A nanobody against a C_GCAxxG_C_C family protein from Chloroflexota

A surface that mixes hydrophobic side chains with acidic groups and exposed backbone poses a chemical problem: a binder has to shield the greasy parts from water without leaving the polar parts short of partners. The site on this target, a C_GCAxxG_C_C family protein from Chloroflexota, was such a surface, built from leucine-rich helices and their adjoining loops. All structures and binding outcomes described here were computed predictions, not measurements.

The target sequence was: MLLVVGEHVLGDLEPQCARMATGFAGGLGDTQQEMCGALSGGVLIIGGLLGRTSLDEDDAPALALVTRYRQRFLAEFEHTQCARLREKIVYAPGGPGSCATLVERAATIFLELLAEGAV

The starting nanobody sequence was: QVQLQESGGGLVQPGGSLRLSCAASGSIFSINLMGWYRQTPGNQRELVATIFSSGLTNYADSLKGRFTISRENAENTVYLQMNSLKPEDTAIYYCKYQEFLPSRGIYAYWGQGTQVTVSS

A model of the two together, with the target as the first chain:
Amino acid sequence: MLLVVGEHVLGDLEPQCARMATGFAGGLGDTQQEMCGALSGGVLIIGGLLGRTSLDEDDAPALALVTRYRQRFLAEFEHTQCARLREKIVYAPGGPGSCATLVERAATIFLELLAEGAV
Amino acid sequence: QVQLQESGGGLVQPGGSLRLSCAASGSIFSINLMGWYRQTPGNQRELVATIFSSGLTNYADSLKGRFTISRENAENTVYLQMNSLKPEDTAIYYCKYQEFLPSRGIYAYWGQGTQVTVSS
């Protein structure tokens, strides 16, 4: 999510910014117990677009877009937890057998959200 | 602070082609999204295609394969190549410029629109 979509949305990623995302992989530290990497990846990109560098700056624009992305992610997948998404979608009977399809769909939803803008 | 200049619309026969252009001027941010929307009477504007300053594109599903969006960043100009035009493509086509400002929000600017008419 971040390394592919983020580079195209944000432009060249600073190496430190790219490294900071590593811990979110596999539902946080590959535990599968926390937020899906497709969701956390989108949140990181939104931070790059609208985030702040000091507490004196307004975080509301970033938080608002994050809230909208989370709502759409839940509308599509019903869960945010990596383990639940794997059980209910990825490895369910008839499922794709890998997270790649889920990530691709999440990226599509994310890019559609960005194109809608400040509706 | 951003002005958009659209061109390239007009009348064309079914099966024909048109190329729309939109040049953005003024205070241009490095991370921006340009695109094309269209509107028919009595309907809401609908997405046609968008392109980020990086070149990443997105298309409405129904238009894939017939329409191609591209941009020239040196001139902040976006293009829409429309091929195999059909009567249902008749609409006013609007250019959109959208930028993402850290801690400020998302700001959009719209062109005045250019008419595309597909008729025999």

Residues were numbered sequentially along each chain, not by an antibody scheme. In the starting model, the binder's CDR1 placed Ile31 on target Leu10 and Leu33 on target Ala115. CDR2 covered target His8, Val9, Leu111 and Leu114, while CDR3 lay across the region around target Leu49 and Leu50. Binder Tyr37 and Lys96 hydrogen-bonded to the backbone of target Ala115, and binder Gln98 to that of target Leu114. Each mutant was made from, and compared with, the best design so far, called the working design.

Carrying isoleucine in place of Phe100, the binder was predicted to attach far less firmly. The CDR3 phenylalanine had rested against target Leu49, Leu50 and Leu114, and the mutant could not be placed reliably on the target. Isoleucine is also hydrophobic, but it is smaller and branches near the backbone, so it probably could not span these leucines as the ring had. Phe100 stayed.

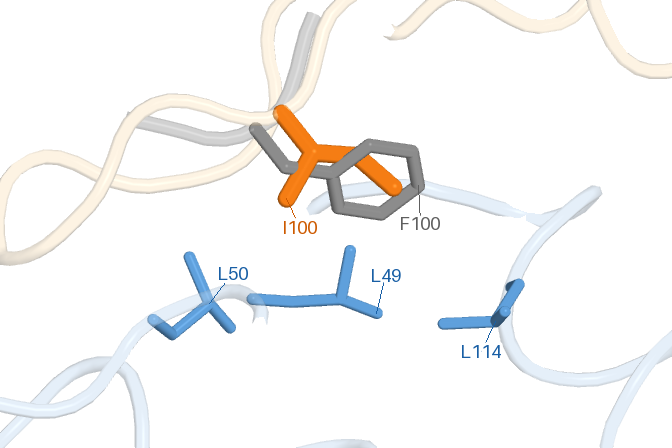
Isoleucine in place of binder Phe100 beside target Leu49, Leu50 and Leu114, with the old side chain gray, the new one orange and target residues blue. Dashes in these pictures mark polar contacts in a single prediction; some don't hold up in repeat predictions, and the text doesn't count them.

Swapped into the working design together, serine in place of Phe52 and glycine in place of Ser54 severely impaired predicted binding. In CDR2, Phe52 had covered target Val9 and Leu114, while Ser54 had touched target His8 and hydrogen-bonded to its backbone. No dependable complex emerged. Losing either the ring or the hydroxyl could have been responsible, and both replacements were discarded.

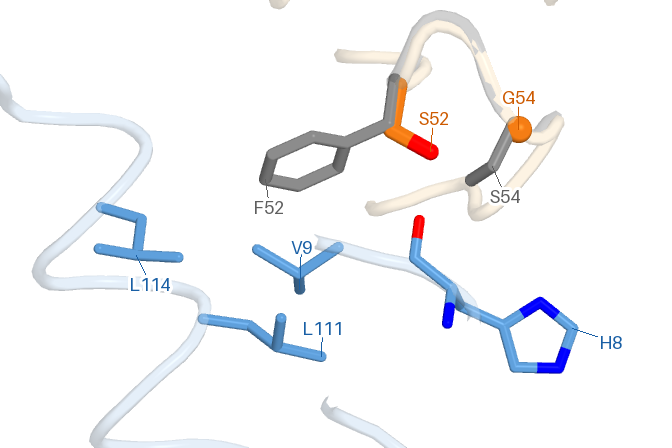
Serine and glycine in place of binder Phe52 and Ser54, overlaid on the earlier pose near target His8, Val9, Leu111 and Leu114.

Arginine in place of Ser103, with leucine in place of Ile106, was expected to weaken binding greatly. Binder Ser103 had hydrogen-bonded to the backbone of target Leu50 and Gly51 and leaned on target Glu57. Binder Ile106 had fitted against target Leu50, Leu65 and Gly117. Although arginine might seem suited to a nearby glutamate, the mutant found no convincing position, and the two CDR3 replacements could not be judged separately. Neither was kept.

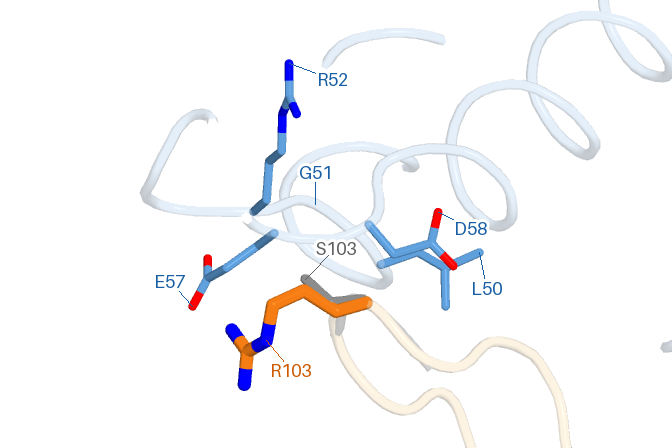
Arginine in place of binder Ser103, near target Leu50, Gly51, Arg52, Glu57 and Asp58.

In predicted binding, glutamine in place of Ile31 put the mutant on par with the working design. The isoleucine had sat against target Leu10, whereas the glutamine only grazed target Leu10, Gly48 and Leu49. Elsewhere, binder Phe52 gained contact with target Leu111. The hydrophobic contact from position 31 therefore seemed dispensable, but the working design remained unchanged.

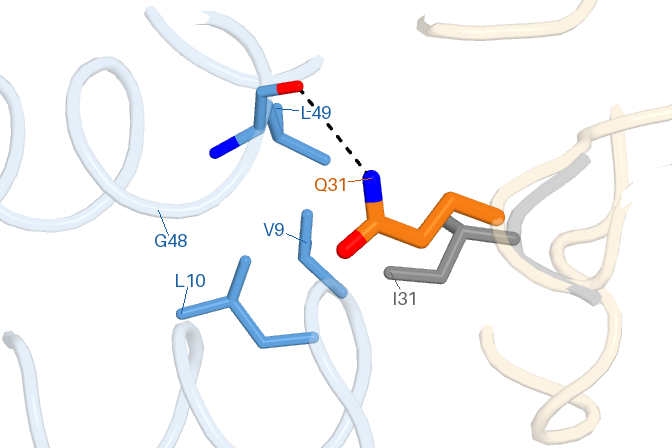
Glutamine in place of binder Ile31, near target Val9, Leu10, Gly48 and Leu49.

With lysine in place of Asn58 and methionine in place of Ile106, the binder was predicted to hold on about as firmly as before. The CDR2 asparagine had scarcely reached target Glu112, while lysine lay against it and formed a salt bridge. Methionine kept the isoleucine's contacts and added target Ala118. These additions brought no net benefit, perhaps because ordering flexible chains and stripping water from charges both carry a cost. The pair was set aside.

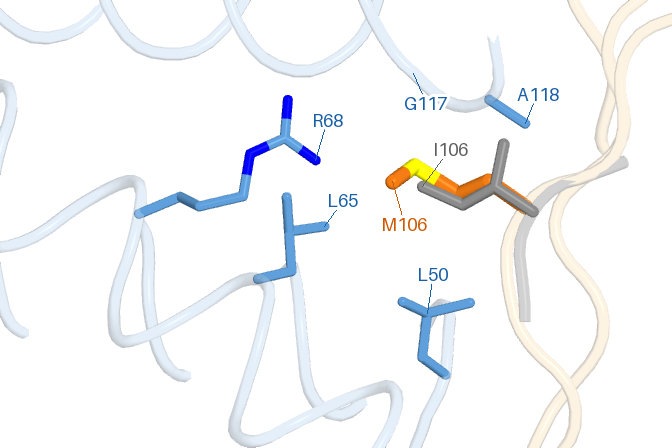
Methionine in place of binder Ile106, near target Leu50, Leu65, Arg68, Gly117 and Ala118.

Introduced together, glutamine in place of Ile31 and arginine in place of Asn58 boosted predicted binding. Glutamine again only brushed the target. Arginine formed a salt bridge with target Glu112 and also lay against target Leu111, a contact that lysine had not made. Since the glutamine alone had been neutral, arginine was the likelier source of the gain, its long chain and flat guanidinium group offering packing surface as well as charge. This mutant became the working design.

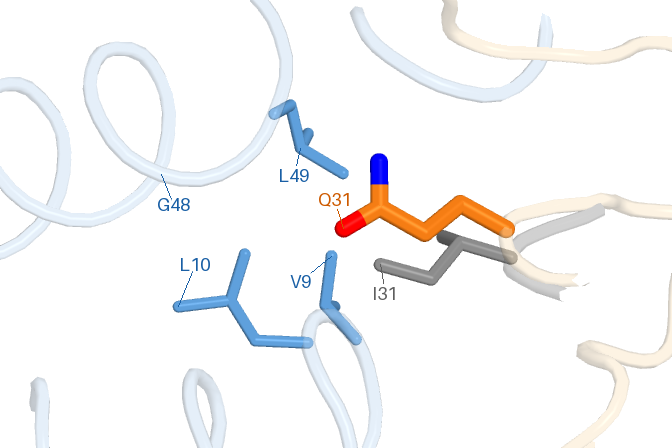
Glutamine in place of binder Ile31 in the double mutant, with target Val9, Leu10, Gly48 and Leu49.

Phenylalanine in place of Ser54 was expected to weaken binding sharply. The serine had sat against target His8, hydrogen-bonded to its backbone, and the mutant had no trustworthy bound arrangement. A phenyl ring cannot supply a hydroxyl's hydrogen bond and was probably too large for a position so near the target's main chain. The serine was retained.

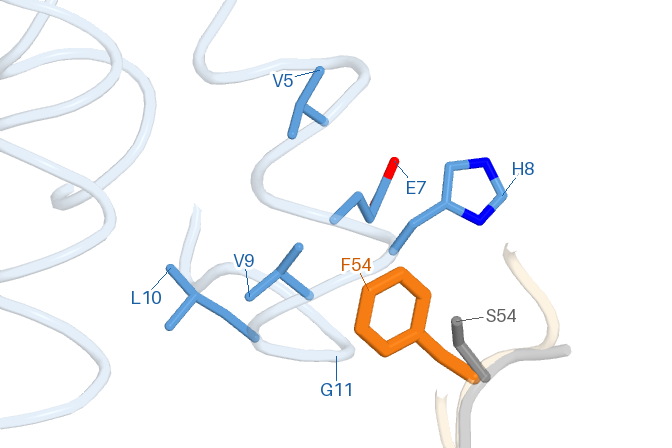
Phenylalanine in place of binder Ser54, overlaid on the earlier pose near target Glu7, His8, Val9 and Leu10.

Arginines in place of both Leu33 and Gly105 made the binder far inferior to the working design in computed binding. Leu33 had contacted target Ala115, and Gly105 in CDR3 had lightly touched target Leu50 and Pro61. The mutant's placement was uncertain. Each replacement brought a long, charged chain toward nonpolar groups, so either might have done the damage, and both were dropped.

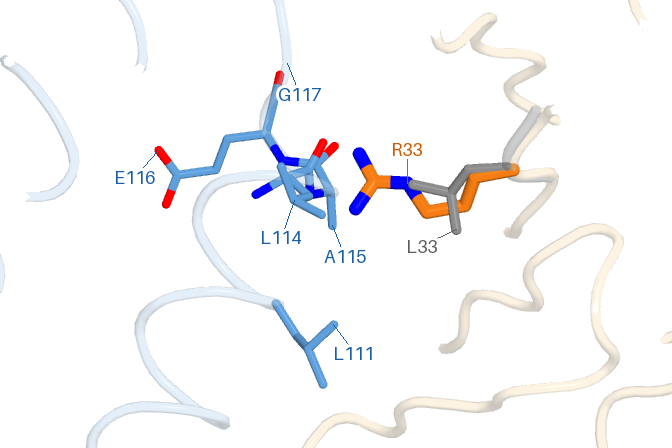
Arginine in place of binder Leu33, overlaid on the earlier pose near target Leu114, Ala115 and Glu116.

Bearing glutamate in place of Phe52, the binder was predicted to attach much more weakly. The ring had lain among target Val9, Leu111 and Leu114, and without it no well-defined complex was obtained. A carboxylate there would presumably give up its water and find no polar partner in return. This single replacement showed that position 52 was sensitive in its own right, and the phenylalanine stayed.

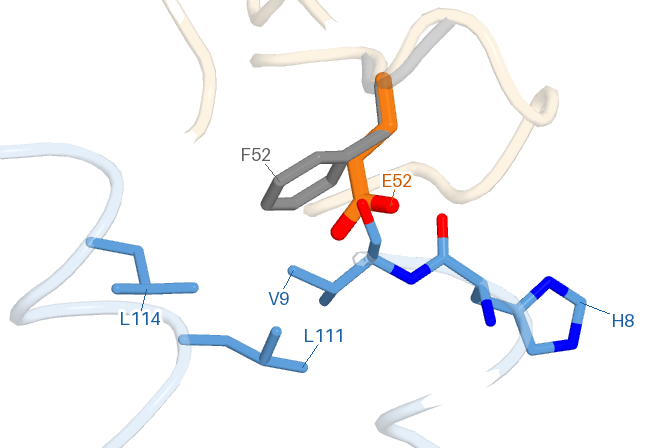
Glutamate in place of binder Phe52, overlaid on the earlier pose near target His8, Val9, Leu111 and Leu114.

Placed in the working design, isoleucine in place of Ser103 did not appreciably alter predicted binding. The main-chain hydrogen bond to target Leu50 survived, bonding to target Gly51 disappeared, and the larger side chain met target Arg52, Glu57 and Asp58. The serine hydroxyl thus appeared inessential, possibly because new packing made up for it. The replacement was not carried forward.

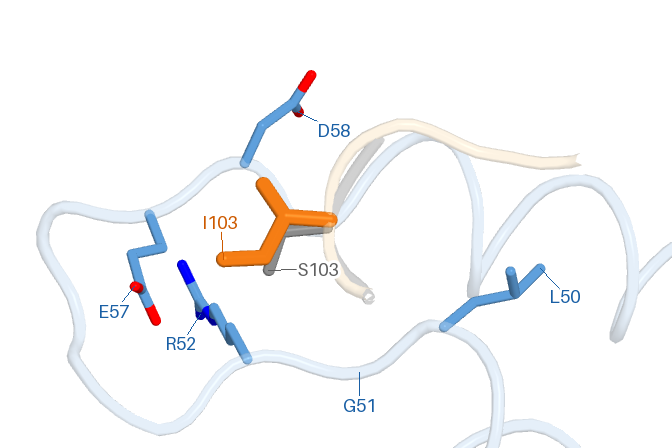
Isoleucine in place of binder Ser103, near target Leu50, Gly51, Arg52, Glu57 and Asp58.

Tyrosine in place of Pro102 was expected to leave binding much as it was. The CDR3 proline had only skimmed target Leu49, Leu50 and Gly51. Tyrosine settled against target Leu49, but binder Ser103 lost its main-chain hydrogen bond to target Gly51. Gain and loss may have cancelled, and the proline was kept.

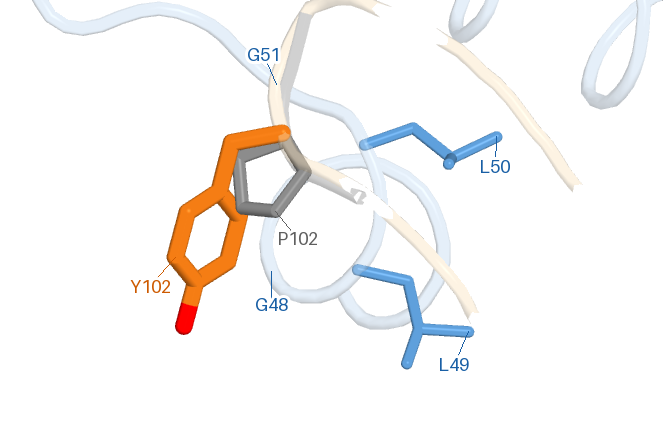
Tyrosine in place of binder Pro102, near target Gly48, Leu49, Leu50 and Gly51.

As modelled, methionine in place of Leu56 left the binder level with the working design. Both side chains at this CDR2 position lay against target His8 and Leu111. A flexible hydrophobic chain of similar volume apparently did the same job as leucine, and it was not adopted.

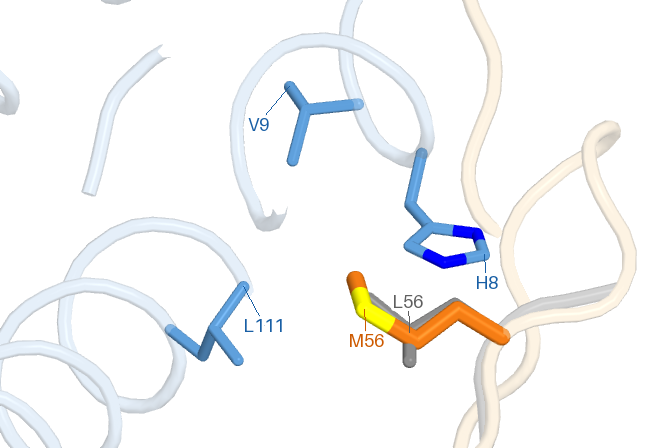
Methionine in place of binder Leu56, near target His8, Val9 and Leu111.

Carrying phenylalanine in place of Leu56, the binder was predicted to attach more firmly. Its partners were still target His8 and Leu111, so the advantage may have come from a rigid, flat ring fitting them better than leucine or methionine had. The gain came even though binder Ser54 lost its packing against target His8 and binder Arg58 lost its salt bridge to target Glu112. Phe56 entered the working design.

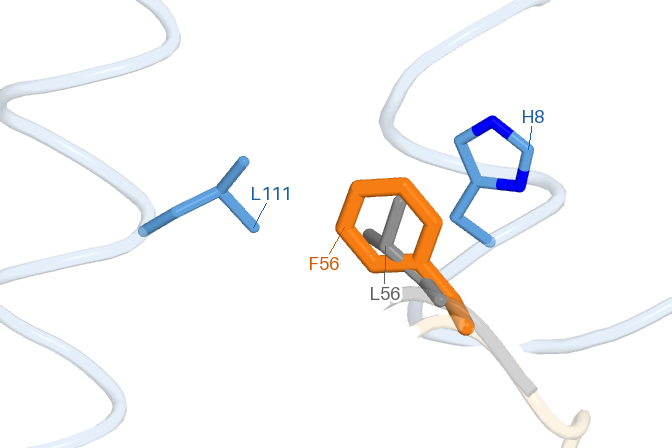
Phenylalanine in place of binder Leu56, beside target His8 and Leu111.

Swapped into this working design, threonine in place of Ser54 strengthened predicted binding. It preserved the hydrogen bond to the backbone of target His8 and restored packing against that residue. Threonine keeps a hydroxyl and adds only a methyl group, which plausibly filled a small space that could not take phenylalanine. Thr54 was carried forward.

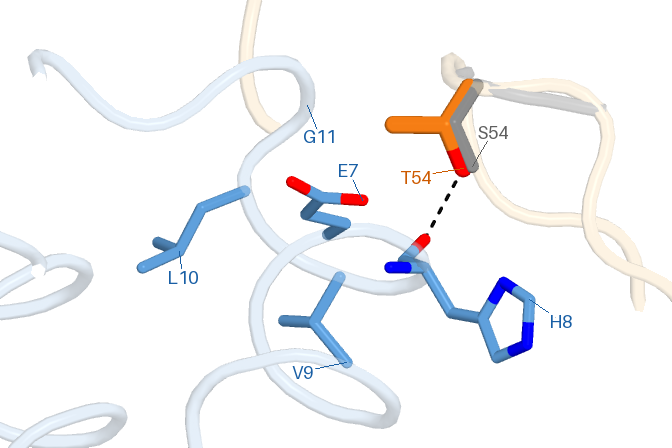
Threonine in place of binder Ser54, near target Glu7, His8, Val9, Leu10 and Gly11.

Leucine in place of Ile28 was expected to make little difference to binding. Neither residue at this CDR1 position made lasting contact with the target. The hydrogen bond from binder Tyr37 to the backbone of target Ala115 disappeared, with no evident cause or cost. The isoleucine remained.

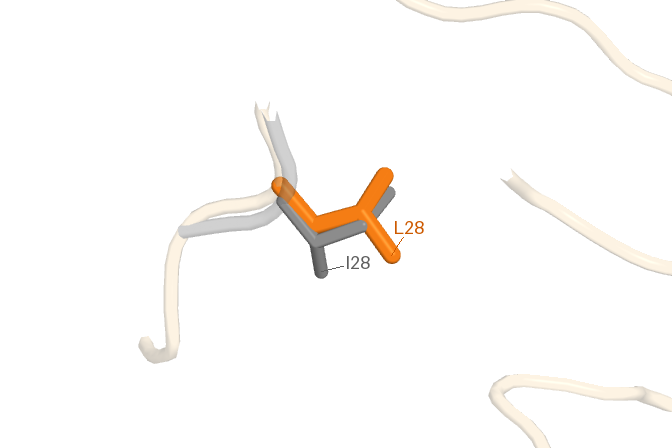
Leucine in place of binder Ile28, with no target residue close enough to be drawn.

In terms of predicted binding, serine in place of Thr50 and lysine in place of Arg58 made the mutant far inferior to the working design. In CDR2, Thr50 had just reached target Ala115, while serine made no steady contact. Lysine gave up the arginine's packing against target Leu111 and merely grazed target Glu112. Binder Tyr37 also lost its hydrogen bond to target Ala115, though that loss had been tolerated in the preceding mutant. The blame could not be divided, and both replacements were rejected.

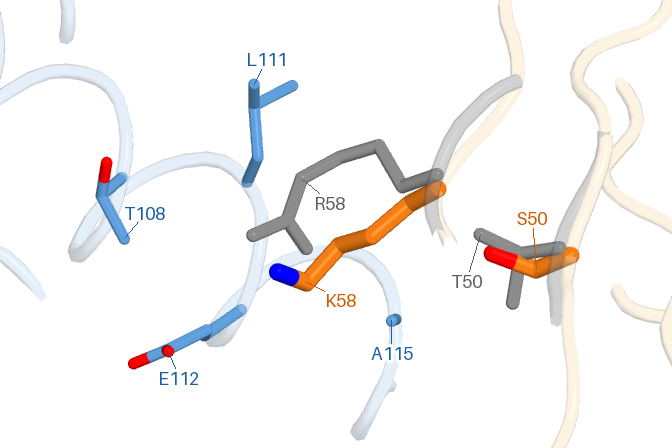
Lysine and serine in place of binder Arg58 and Thr50, near target Thr108, Leu111, Glu112 and Ala115.

With asparagine back in place of Arg58, the binder was predicted to hold less firmly. Arginine had rested on target Leu111, whereas the shorter asparagine made no persistent contact. This reversal isolated the arginine's contribution. Because the working design already lacked the salt bridge to target Glu112, reach and packing seemed the better explanation of its value. Arg58 stayed.

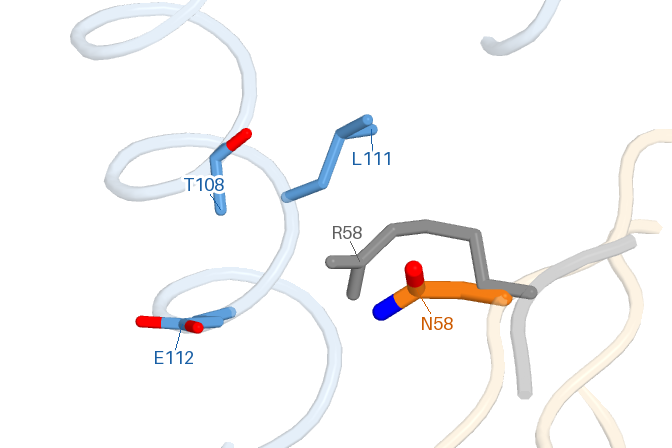
Asparagine in place of binder Arg58, near target Thr108, Leu111 and Glu112.

Introduced into the working design, glycine in place of Pro102 impaired predicted binding. Where proline had made only glancing contacts, glycine formed a main-chain hydrogen bond with target Leu49. However, binder Gln31 lost the packing and backbone hydrogen bond that it had by then acquired with that leucine, and binder Ser103 lost its main-chain bond to target Gly51. Since tyrosine had been tolerated here, glycine's flexibility or lack of a side chain was a likelier cause than a strict need for proline. The replacement was discarded.

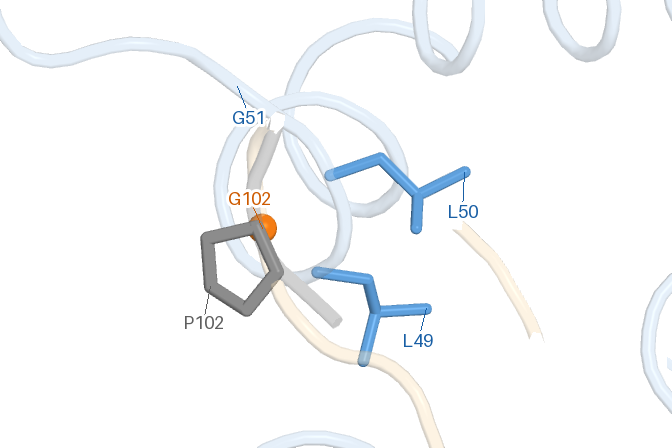
Glycine in place of binder Pro102, near target Gly48, Leu49, Leu50 and Gly51.

The best design overall carried glutamine in place of Ile31, threonine in place of Ser54, phenylalanine in place of Leu56 and arginine in place of Asn58. It was predicted to bind far better than the starting nanobody, and its interface was modelled with confidence.

Its sequence was: QVQLQESGGGLVQPGGSLRLSCAASGSIFSQNLMGWYRQTPGNQRELVATIFSTGFTRYADSLKGRFTISRENAENTVYLQMNSLKPEDTAIYYCKYQEFLPSRGIYAYWGQGTQVTVSS

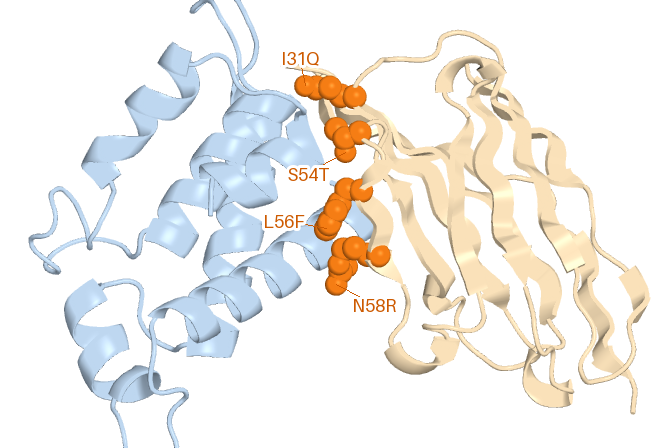
The whole final complex, with the target pale blue, the binder pale orange and the side chains that differ from the start as orange spheres.

Taken together, the predictions favored aromatic rings over the target's hydrophobic surfaces: binder Phe100 on target Leu49, Leu50 and Leu114, binder Phe52 on target Val9, Leu111 and Leu114, and binder Phe56 on target His8 and Leu111. Beside these, they favored a small hydroxyl-bearing residue at binder position 54, preferably threonine, and arginine at position 58, reaching target Leu111. In the final model, binder Leu33 and Ile106 added nonpolar packing, while binder Gln31, Tyr37, Thr54, Lys96, Gln98 and Ser103 supplied hydrogen bonds to the target's backbone.

Binder positions 28, 31, 102 and 103 allowed some variation. The predictions disfavored isoleucine at 100, a negative charge at 52, a bulky ring at 54, asparagine at 58, glycine at 102, and arginines at 33 and 105 together. An added salt bridge or hydrogen bond did not guarantee stronger predicted binding, and the gains came with side chains that appeared to fit closely around target His8 and Leu111.